# Shaping a minibinder for an Okeania endonuclease

The target is an endonuclease from an unclassified Okeania, possibly a single domain of the full protein: MRSKTNKFNAVKTTANGIKFDSKYESQVYLKLRHILRLESIHCHHRAAYLGENGPDKRLCISNAYWRVDFMIKDGSKSLFAIEAKGRFTQPDKFKFLLWELYQNIPLIVVHSERNKPRGLHSSGLVHFLVWEQFNLMSGKDLVELVKVIKNRCRG

The starting design is an 89-residue minibinder with three helices: SRSDEAFLRVVGEAMRLFKREFGPTDDPEEVAEQKELQRALFVRIIVLYDEHGHDDDLTEEELEALAARIMREVDRLIRRFLRLRRRGR

Backbone model:
Amino acid sequence: MRSKTNKFNAVKTTANGIKFDSKYESQVYLKLRHILRLESIHCHHRAAYLGENGPDKRLCISNAYWRVDFMIKDGSKSLFAIEAKGRFTQPDKFKFLLWELYQNIPLIVVHSERNKPRGLHSSGLVHFLVWEQFNLMSGKDLVELVKVIKNRCRG
Amino acid sequence: SRSDEAFLRVVGEAMRLFKREFGPTDDPEEVAEQKELQRALFVRIIVLYDEHGHDDDLTEEELEALAARIMREVDRLIRRFLRLRRRGR
């Protein structure tokens, strides 16, 4: 971690001892804490790319997980995930495609207006949301968005 | 970026190797197995690039070493898949 950063290492809100990879991730976390119950927010959750059964049952593939920034859960049940993206890369494009193919819950990708995903659209389970819009949402607004995404996929 | 280009090259190499090892099939069970292997290859490539390739500081030499490491993993997964299919027969 850079000693000059005043966001992550200087922030007194490292709740539960969690270190965040960027100031953007921490801003999304603080917003989520404001609008959802703390116990429902799971940071740095491993999501298997290969579906509900995981990749290791048939091909013994270990370490084949996408570590999502936030998974929102009710008890043990995963409801939806949130990823904070300050910049989009080519691997990100494939990760979103794999999410669409192998996961069964929504992924909301929060990004800034300046760093719009090029060649990527809200479709299926993956939904791109500008930070400024996300920051204005209530918990009820977020739950309603999740329902809209799920209904869109039942088609 | 240079890291993105290296990633795409590795994906391309992995898919060429996959196509060389597996011909087309219309057996639904073989189609499902091949899709699962292809998924596993993509996931492994992405995981290794997430661990090392997000850093814009990587040199060409480091990217080449990462690509070589990833291709060894791809080959290992294909060989493991082929062994499992032989035992299942």

Every structure and every change in binding described here comes from computational prediction, with nothing measured at the bench.

The site has a helical part, which includes target residues Gln90, Pro91, Phe94, Lys95, Leu98 and Tyr102, and a loop region that includes Tyr49, Leu50 and the stretch from Pro55 to Ala64. At the start, binder helix 1 lies against the target's Gln90, Pro91 and Phe94, while helix 3 meets the loop from Arg58 to Ile61. Helix 2 spans both regions. Each design is built on the best one so far, called the current lead, and compared with it.

## Design 1: Phe7Gln

As I read the prediction, Phe7Gln is a loss for binding. In the starting design, Phe7 on binder helix 1 rests against the target's Gln90, Pro91 and Phe94. With glutamine there, the binder cannot be placed reliably, so there are no new contacts to inspect. Proline and phenylalanine rings make good partners for an aromatic side chain, and a flexible polar amide is probably a poor replacement. The starting design remains the current lead.

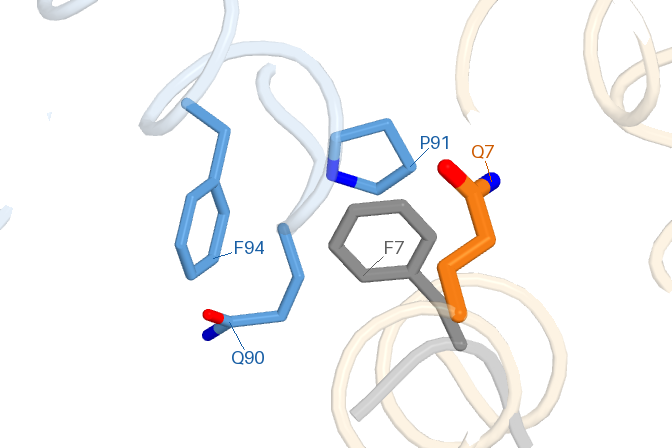
Phe7Gln overlaid on the earlier pose, with the old side chain in gray, the new one in orange, and target residues Gln90, Pro91 and Phe94 in blue. In every panel, a dashed line is a polar contact in that particular model; some don't hold up in repeat predictions, and the text doesn't count them.

## Design 2: Arg39Ile

For the Arg39Ile variant, predicted binding shows a large gain over the current lead. Arg39, on binder helix 2, only grazes the target's Tyr102, whereas isoleucine settles against it. Nearby, binder Glu36 picks up a contact with target Pro55. A compact hydrocarbon side chain plausibly covers the tyrosine ring better than a long, charged one that prefers water. The substitution is carried forward.

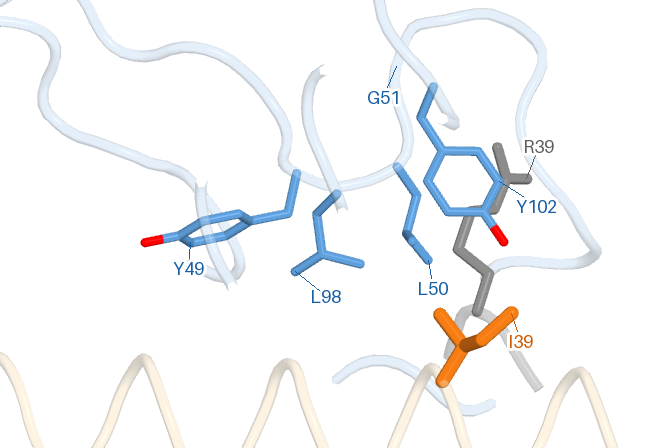
Arg39Ile with target residues Tyr49, Leu50, Leu98 and Tyr102.

## Design 3: Glu36Phe/Phe81Gly

A note on Glu36Phe/Phe81Gly: it weakens predicted affinity. On binder helix 2, the new Phe36 keeps the contact with target Pro55 and also reaches Gly54 and Leu59. On helix 3, Gly81 hardly meets Leu59, which the old ring lay against, although binder Arg80 now touches it. Glycine removes packing surface and tends to destabilize helices, which may outweigh the added contacts, but the two effects cannot be separated. Neither substitution is kept.

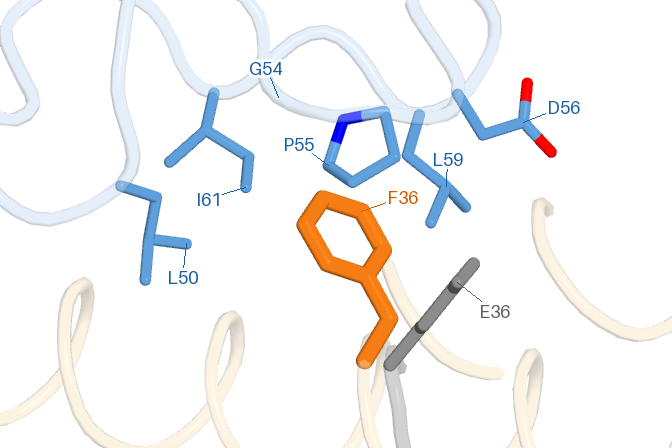
Glu36Phe with target residues Gly54, Pro55, Leu59 and their neighbors.

## Design 4: Leu77Met

The way I see it, Leu77Met is a non-event for modelled binding. In the current lead, this helix 3 residue only brushes the target's Leu59 and Ile61, and methionine does the same. Exchanging similarly sized hydrophobic side chains at so light a contact seems to matter little. Leu77 stays.

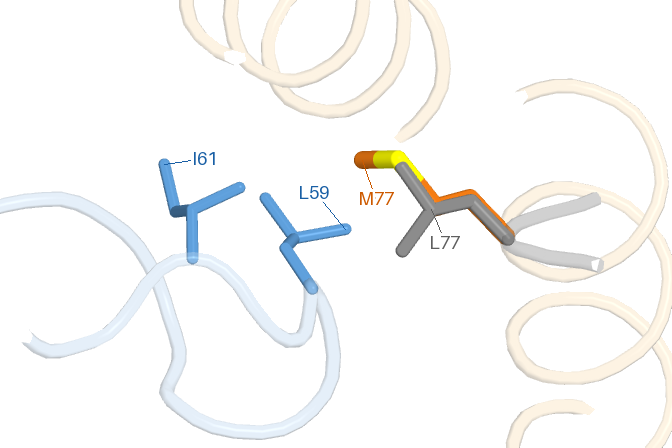
Leu77Met beside target residues Leu59 and Ile61.

## Design 5: Glu36His

When binding is computed for Glu36His, the result is a loss relative to the current lead. Histidine on binder helix 2 sits against the target's Pro55 just as glutamate does, but the binder as a whole shifts position. The local contacts do not explain the loss, and the current lead stands.

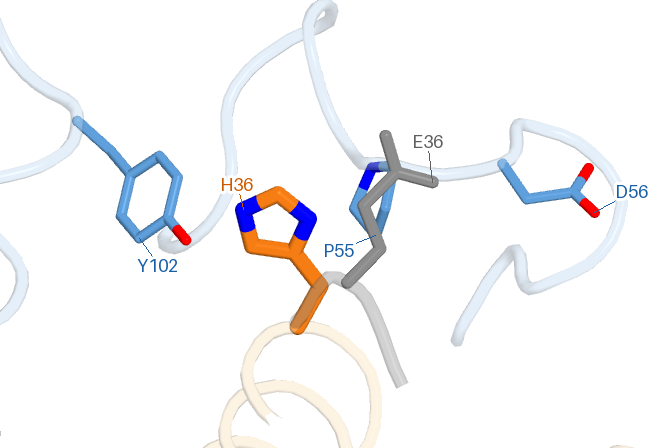
Glu36His with target residues Pro55, Asp56 and Tyr102.

## Design 6: Glu36His/Ala40Gln

Glu36His/Ala40Gln improves predicted affinity for the target. Both positions are on binder helix 2. Ala40 scarcely reaches target Leu59, but Gln40 lies against Leu59 and Ile61 and hydrogen bonds to the backbone of Arg58, Cys60 and Ile61. Binder His36 touches target Lys57 as well as Pro55, and binder Phe81 moves from Leu59 to Cys60.

Design 5 differs from this one only at position 40, so the improvement points to glutamine, at least in the company of His36. Loops often leave backbone groups free to pair, and a glutamine amide can both donate and accept hydrogen bonds. Both substitutions are carried forward.

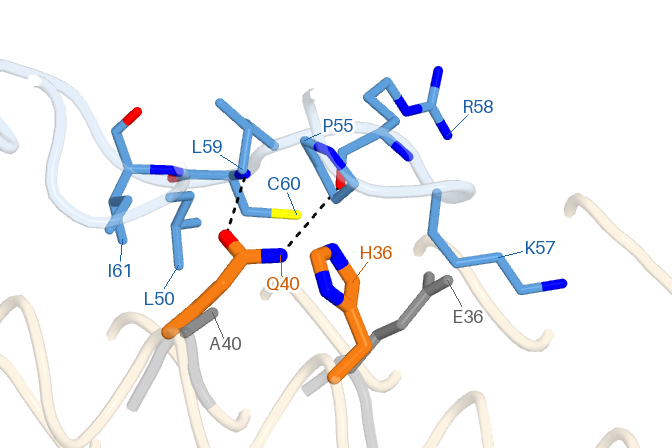
Ala40Gln and Glu36His with target residues Pro55 and Lys57 through Ile61.

## Design 7: Phe7Ala/Leu84Met

I read Phe7Ala/Leu84Met as a large loss for predicted binding. In the current lead, Phe7 on helix 1 covers the target's Gln90 and Pro91, and Leu84 on helix 3 leans on target Arg58. The variant yields no trustworthy bound arrangement. Given design 1, removal of the aromatic ring is the natural suspect, though Met84 may contribute. Both are dropped.

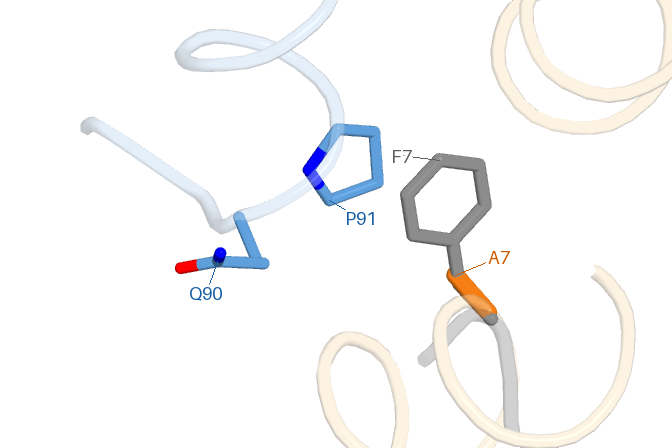
Phe7Ala beside target residues Gln90 and Pro91.

## Design 8: Phe7Asp/Leu77Ile

Computed binding for Phe7Asp/Leu77Ile falls far below that of the current lead. The original side chains meet target Gln90 and Pro91 from helix 1 and Ile61 from helix 3, and the variant's placement is too uncertain to say what replaces those contacts. Aspartate puts a short, charged group where a broad nonpolar ring was, which is probably costly, although Ile77 is not tested alone. The current lead is unchanged.

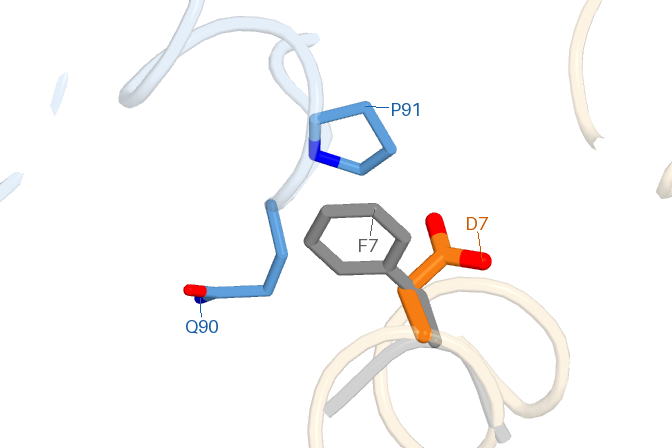
Phe7Asp superimposed on the earlier pose, with target residues Gln90 and Pro91.

## Design 9: Glu33Lys/Gln40Lys

As for Glu33Lys/Gln40Lys, it sharply weakens expected affinity. On binder helix 2, position 33 loses its faint contact with target Lys57. Lys40 still lies along target Leu59 and Ile61, but the backbone hydrogen bonds disappear. The binder shifts, and its Val43, Ile46 and Phe81 lose their respective contacts with Ile61, Phe94 and Cys60.

Lysine has the reach of glutamine but cannot accept a hydrogen bond. Both substitutions also add positive charge near the target's Lys57 and Arg58, so repulsion may play a part. Neither is kept.

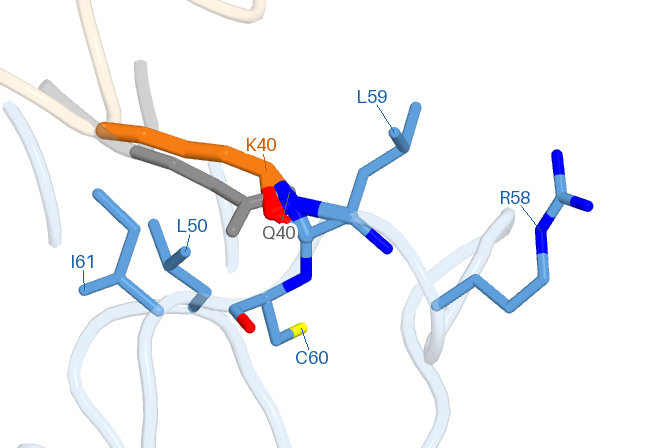
Gln40Lys with target residues Leu50 and Arg58 through Ile61.

## Design 10: Val47Gln

To my eye, Val47Gln is a heavy loss for modelled binding. Val47 on binder helix 2 nestles against the target's Tyr49. Glutamine trades that contact for a hydrogen bond to the backbone of target Asn63, while binder Gln40 loses its bond to Arg58. A polar group must give up water to pair at an interface, so the new bond may not repay the lost packing. Val47 stays.

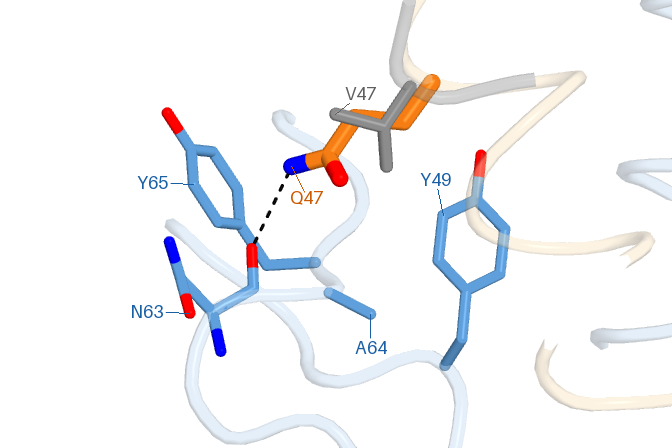
Val47Gln with target residues Tyr49, Asn63, Ala64 and Tyr65.

## Design 11: Asp50Tyr

With Asp50Tyr, the binding prediction comes out far behind the current lead. Asp50 on binder helix 2 forms a salt bridge with target Lys95. Tyrosine instead presses against Pro91 and Lys95 and hydrogen bonds to both the backbone and side chain of target Asp92. That looks attractive locally, but the binder moves, and its Gln40 loses contact with Leu59 along with its bonds to Arg58 and Cys60. The bulky ring appears to cost both the charge pair and part of the hold on the loop. Asp50 is retained.

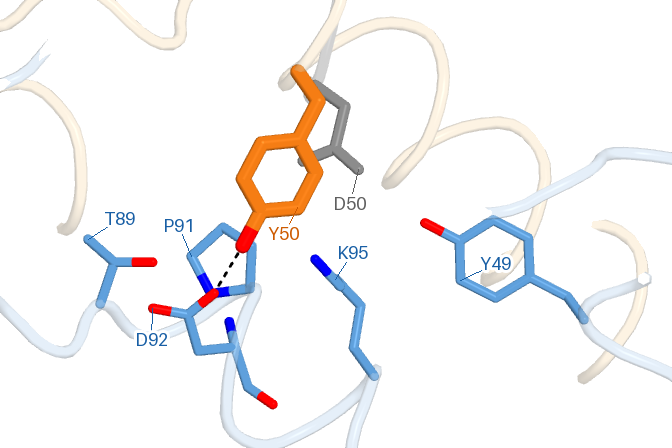
Asp50Tyr with target residues Pro91, Asp92, Lys95 and their neighbors.

## Design 12: Glu33Asp/Leu84Tyr

A note on Glu33Asp/Leu84Tyr: it lowers predicted affinity. The shorter Asp33 on helix 2 no longer skims target Lys57, while Tyr84 on helix 3 rests on Arg58 as leucine does. Elsewhere, binder Gln40 loses its bond to Arg58, Val43 leaves target Ile61, and Phe81 slips from target Cys60 back to Leu59. The fit along the loop seems disturbed, though either substitution could be responsible. Both are set aside.

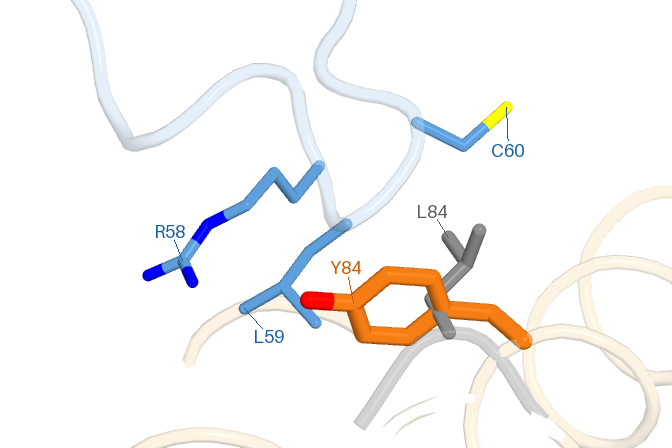
Leu84Tyr with target residues Arg58, Leu59 and Cys60.

## Design 13: Leu8Met

As I see it, Leu8Met makes no real difference to computed binding. Leu8 on binder helix 1 contacts the target's Gln90, and methionine keeps that contact while extending to Phe94. The added contact brings no evident benefit, perhaps because a more flexible side chain costs more to hold still. Leu8 stays.

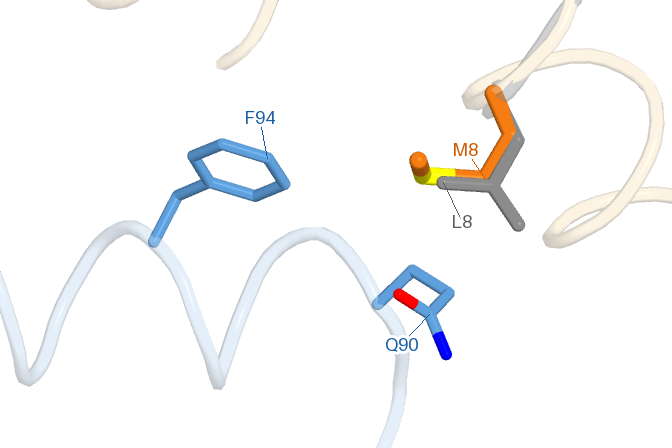
Leu8Met beside target residues Gln90 and Phe94.

## Design 14: Arg44Lys/Val47Ala

Modelling the binding of Arg44Lys/Val47Ala gives a loss relative to the current lead. On binder helix 2, Arg44 lightly touches target Ile61 and Ser62, and lysine brushes only Ser62. Ala47 keeps just a glancing contact with target Tyr49 and Ala64, where valine sits against Tyr49.

The binder repositions. It gains some contacts, including Ile46 against target Tyr49, but its Ile39 leaves Tyr102 and its Gln40 rearranges along the loop. Alanine may be too small to fill valine's place, although the lysine cannot be cleared of blame. Neither is kept.

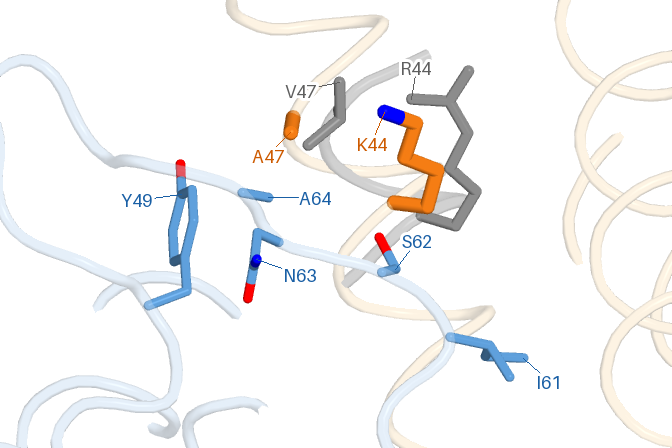
Val47Ala and Arg44Lys with target residues Tyr49 and Ile61 through Ala64.

## Design 15: Asp50Glu

Asp50Glu leaves predicted affinity about where it is. The longer acid on binder helix 2 preserves the salt bridge to target Lys95 but also comes near the negatively charged Asp92 of the target. Together with design 11, this suggests that the charge pair matters more than the exact length of the acid. The current lead keeps Asp50.

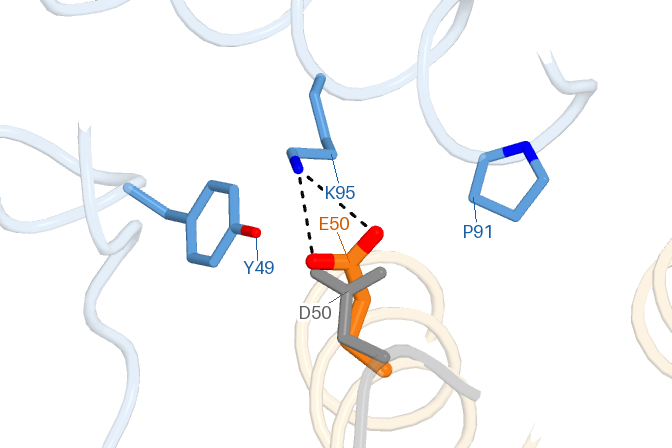
Asp50Glu with target residues Tyr49, Pro91 and Lys95.

## Design 16: Phe42Ile

On my reading, Phe42Ile is a gain for predicted binding. Both side chains reach from binder helix 2 to the target's Phe94, but with isoleucine in place, Val11 on helix 1 also closes in on that ring. The smaller side chain may let the two helices fit around Phe94 together. The substitution is carried forward.

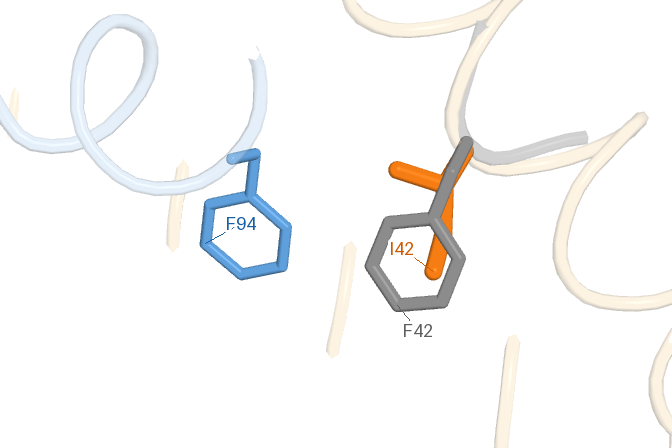
Phe42Ile beside target residue Phe94.

## Design 17: Ile39Phe/Arg44Met

For Ile39Phe/Arg44Met, computed binding shows a large loss against the current lead. On binder helix 2, Phe39 retains the contact with target Tyr102 and adds Leu98. Met44 grazes only Ile61, where arginine grazes Ser62 too. These contacts do not account for so large a drop. Crowding by the ring and loss of arginine's charge are both possible, and neither substitution is adopted.

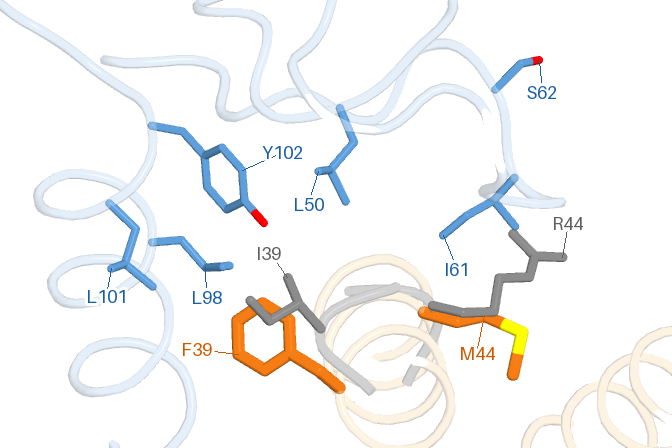
Ile39Phe and Arg44Met with target residues Ile61, Ser62, Leu98 and Tyr102.

## Design 18: Ile46Lys

As for Ile46Lys, it greatly weakens expected affinity. Ile46 on binder helix 2 is tucked against the target's Phe94 and Lys95, and the lysine variant has no dependable placement on the target. Putting a positive charge in a nonpolar contact, next to another lysine, is the likely problem. Ile46 stays.

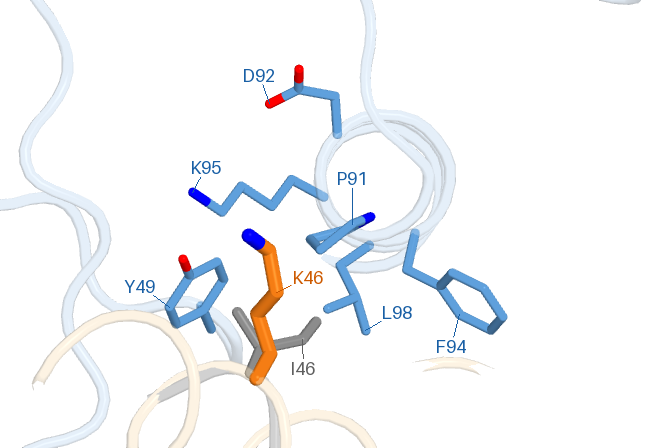
Ile46Lys overlaid on the earlier pose, with target residues Tyr49, Phe94, Lys95 and Leu98.

## What this target wants from a binder

The best design overall is design 16, which carries Glu36His/Arg39Ile/Ala40Gln/Phe42Ile. Its interface is modelled with confidence, and its predicted binding is far better than that of the starting design.

Its sequence is: SRSDEAFLRVVGEAMRLFKREFGPTDDPEEVAEQKHLQIQLIVRIIVLYDEHGHDDDLTEEELEALAARIMREVDRLIRRFLRLRRRGR

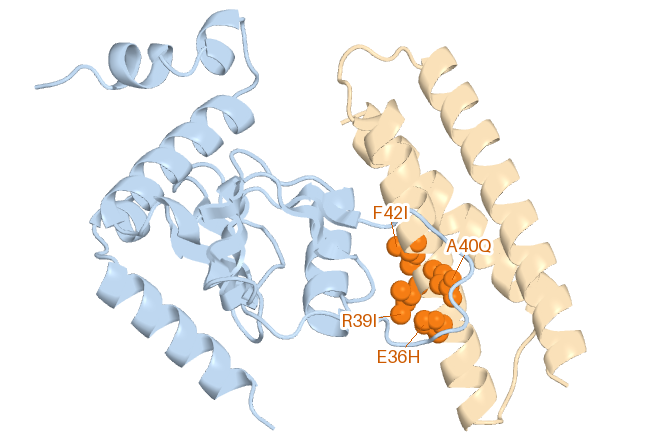
The final complex, with the target in pale blue, the binder in pale orange and the side chains that differ from the start as orange spheres.

On the helical part of the site, the predictions favor well-fitted hydrophobic side chains. Isoleucine suits binder position 39 against target Tyr102, and positions 42 and 46 against Phe94, with Val11 alongside. Phenylalanine is preferred at position 7, over target Gln90 and Pro91. An acid at position 50, either aspartate or glutamate, pairs with target Lys95.

Along the loop, they favor glutamine at binder position 40, which in the final model lies against target Leu59 and Ile61 and hydrogen bonds to the Cys60 backbone. Binder Val43, Leu77, Arg80 and Phe81 add packing around it. Valine is the safest choice tried at position 47, although it is not a prominent contact in the final model. His36 comes along with Gln40 and has no demonstrated benefit of its own, while positions 8 and 77 tolerate methionine without gain.

The predictions argue against small or polar replacements for Phe7, lysine at position 46, glutamine at 47 and tyrosine at 50, and more tentatively against added positive charge facing the loop. Extra contacts alone are a poor guide: several variants gain them locally while disturbing Gln40, and their predicted binding falls.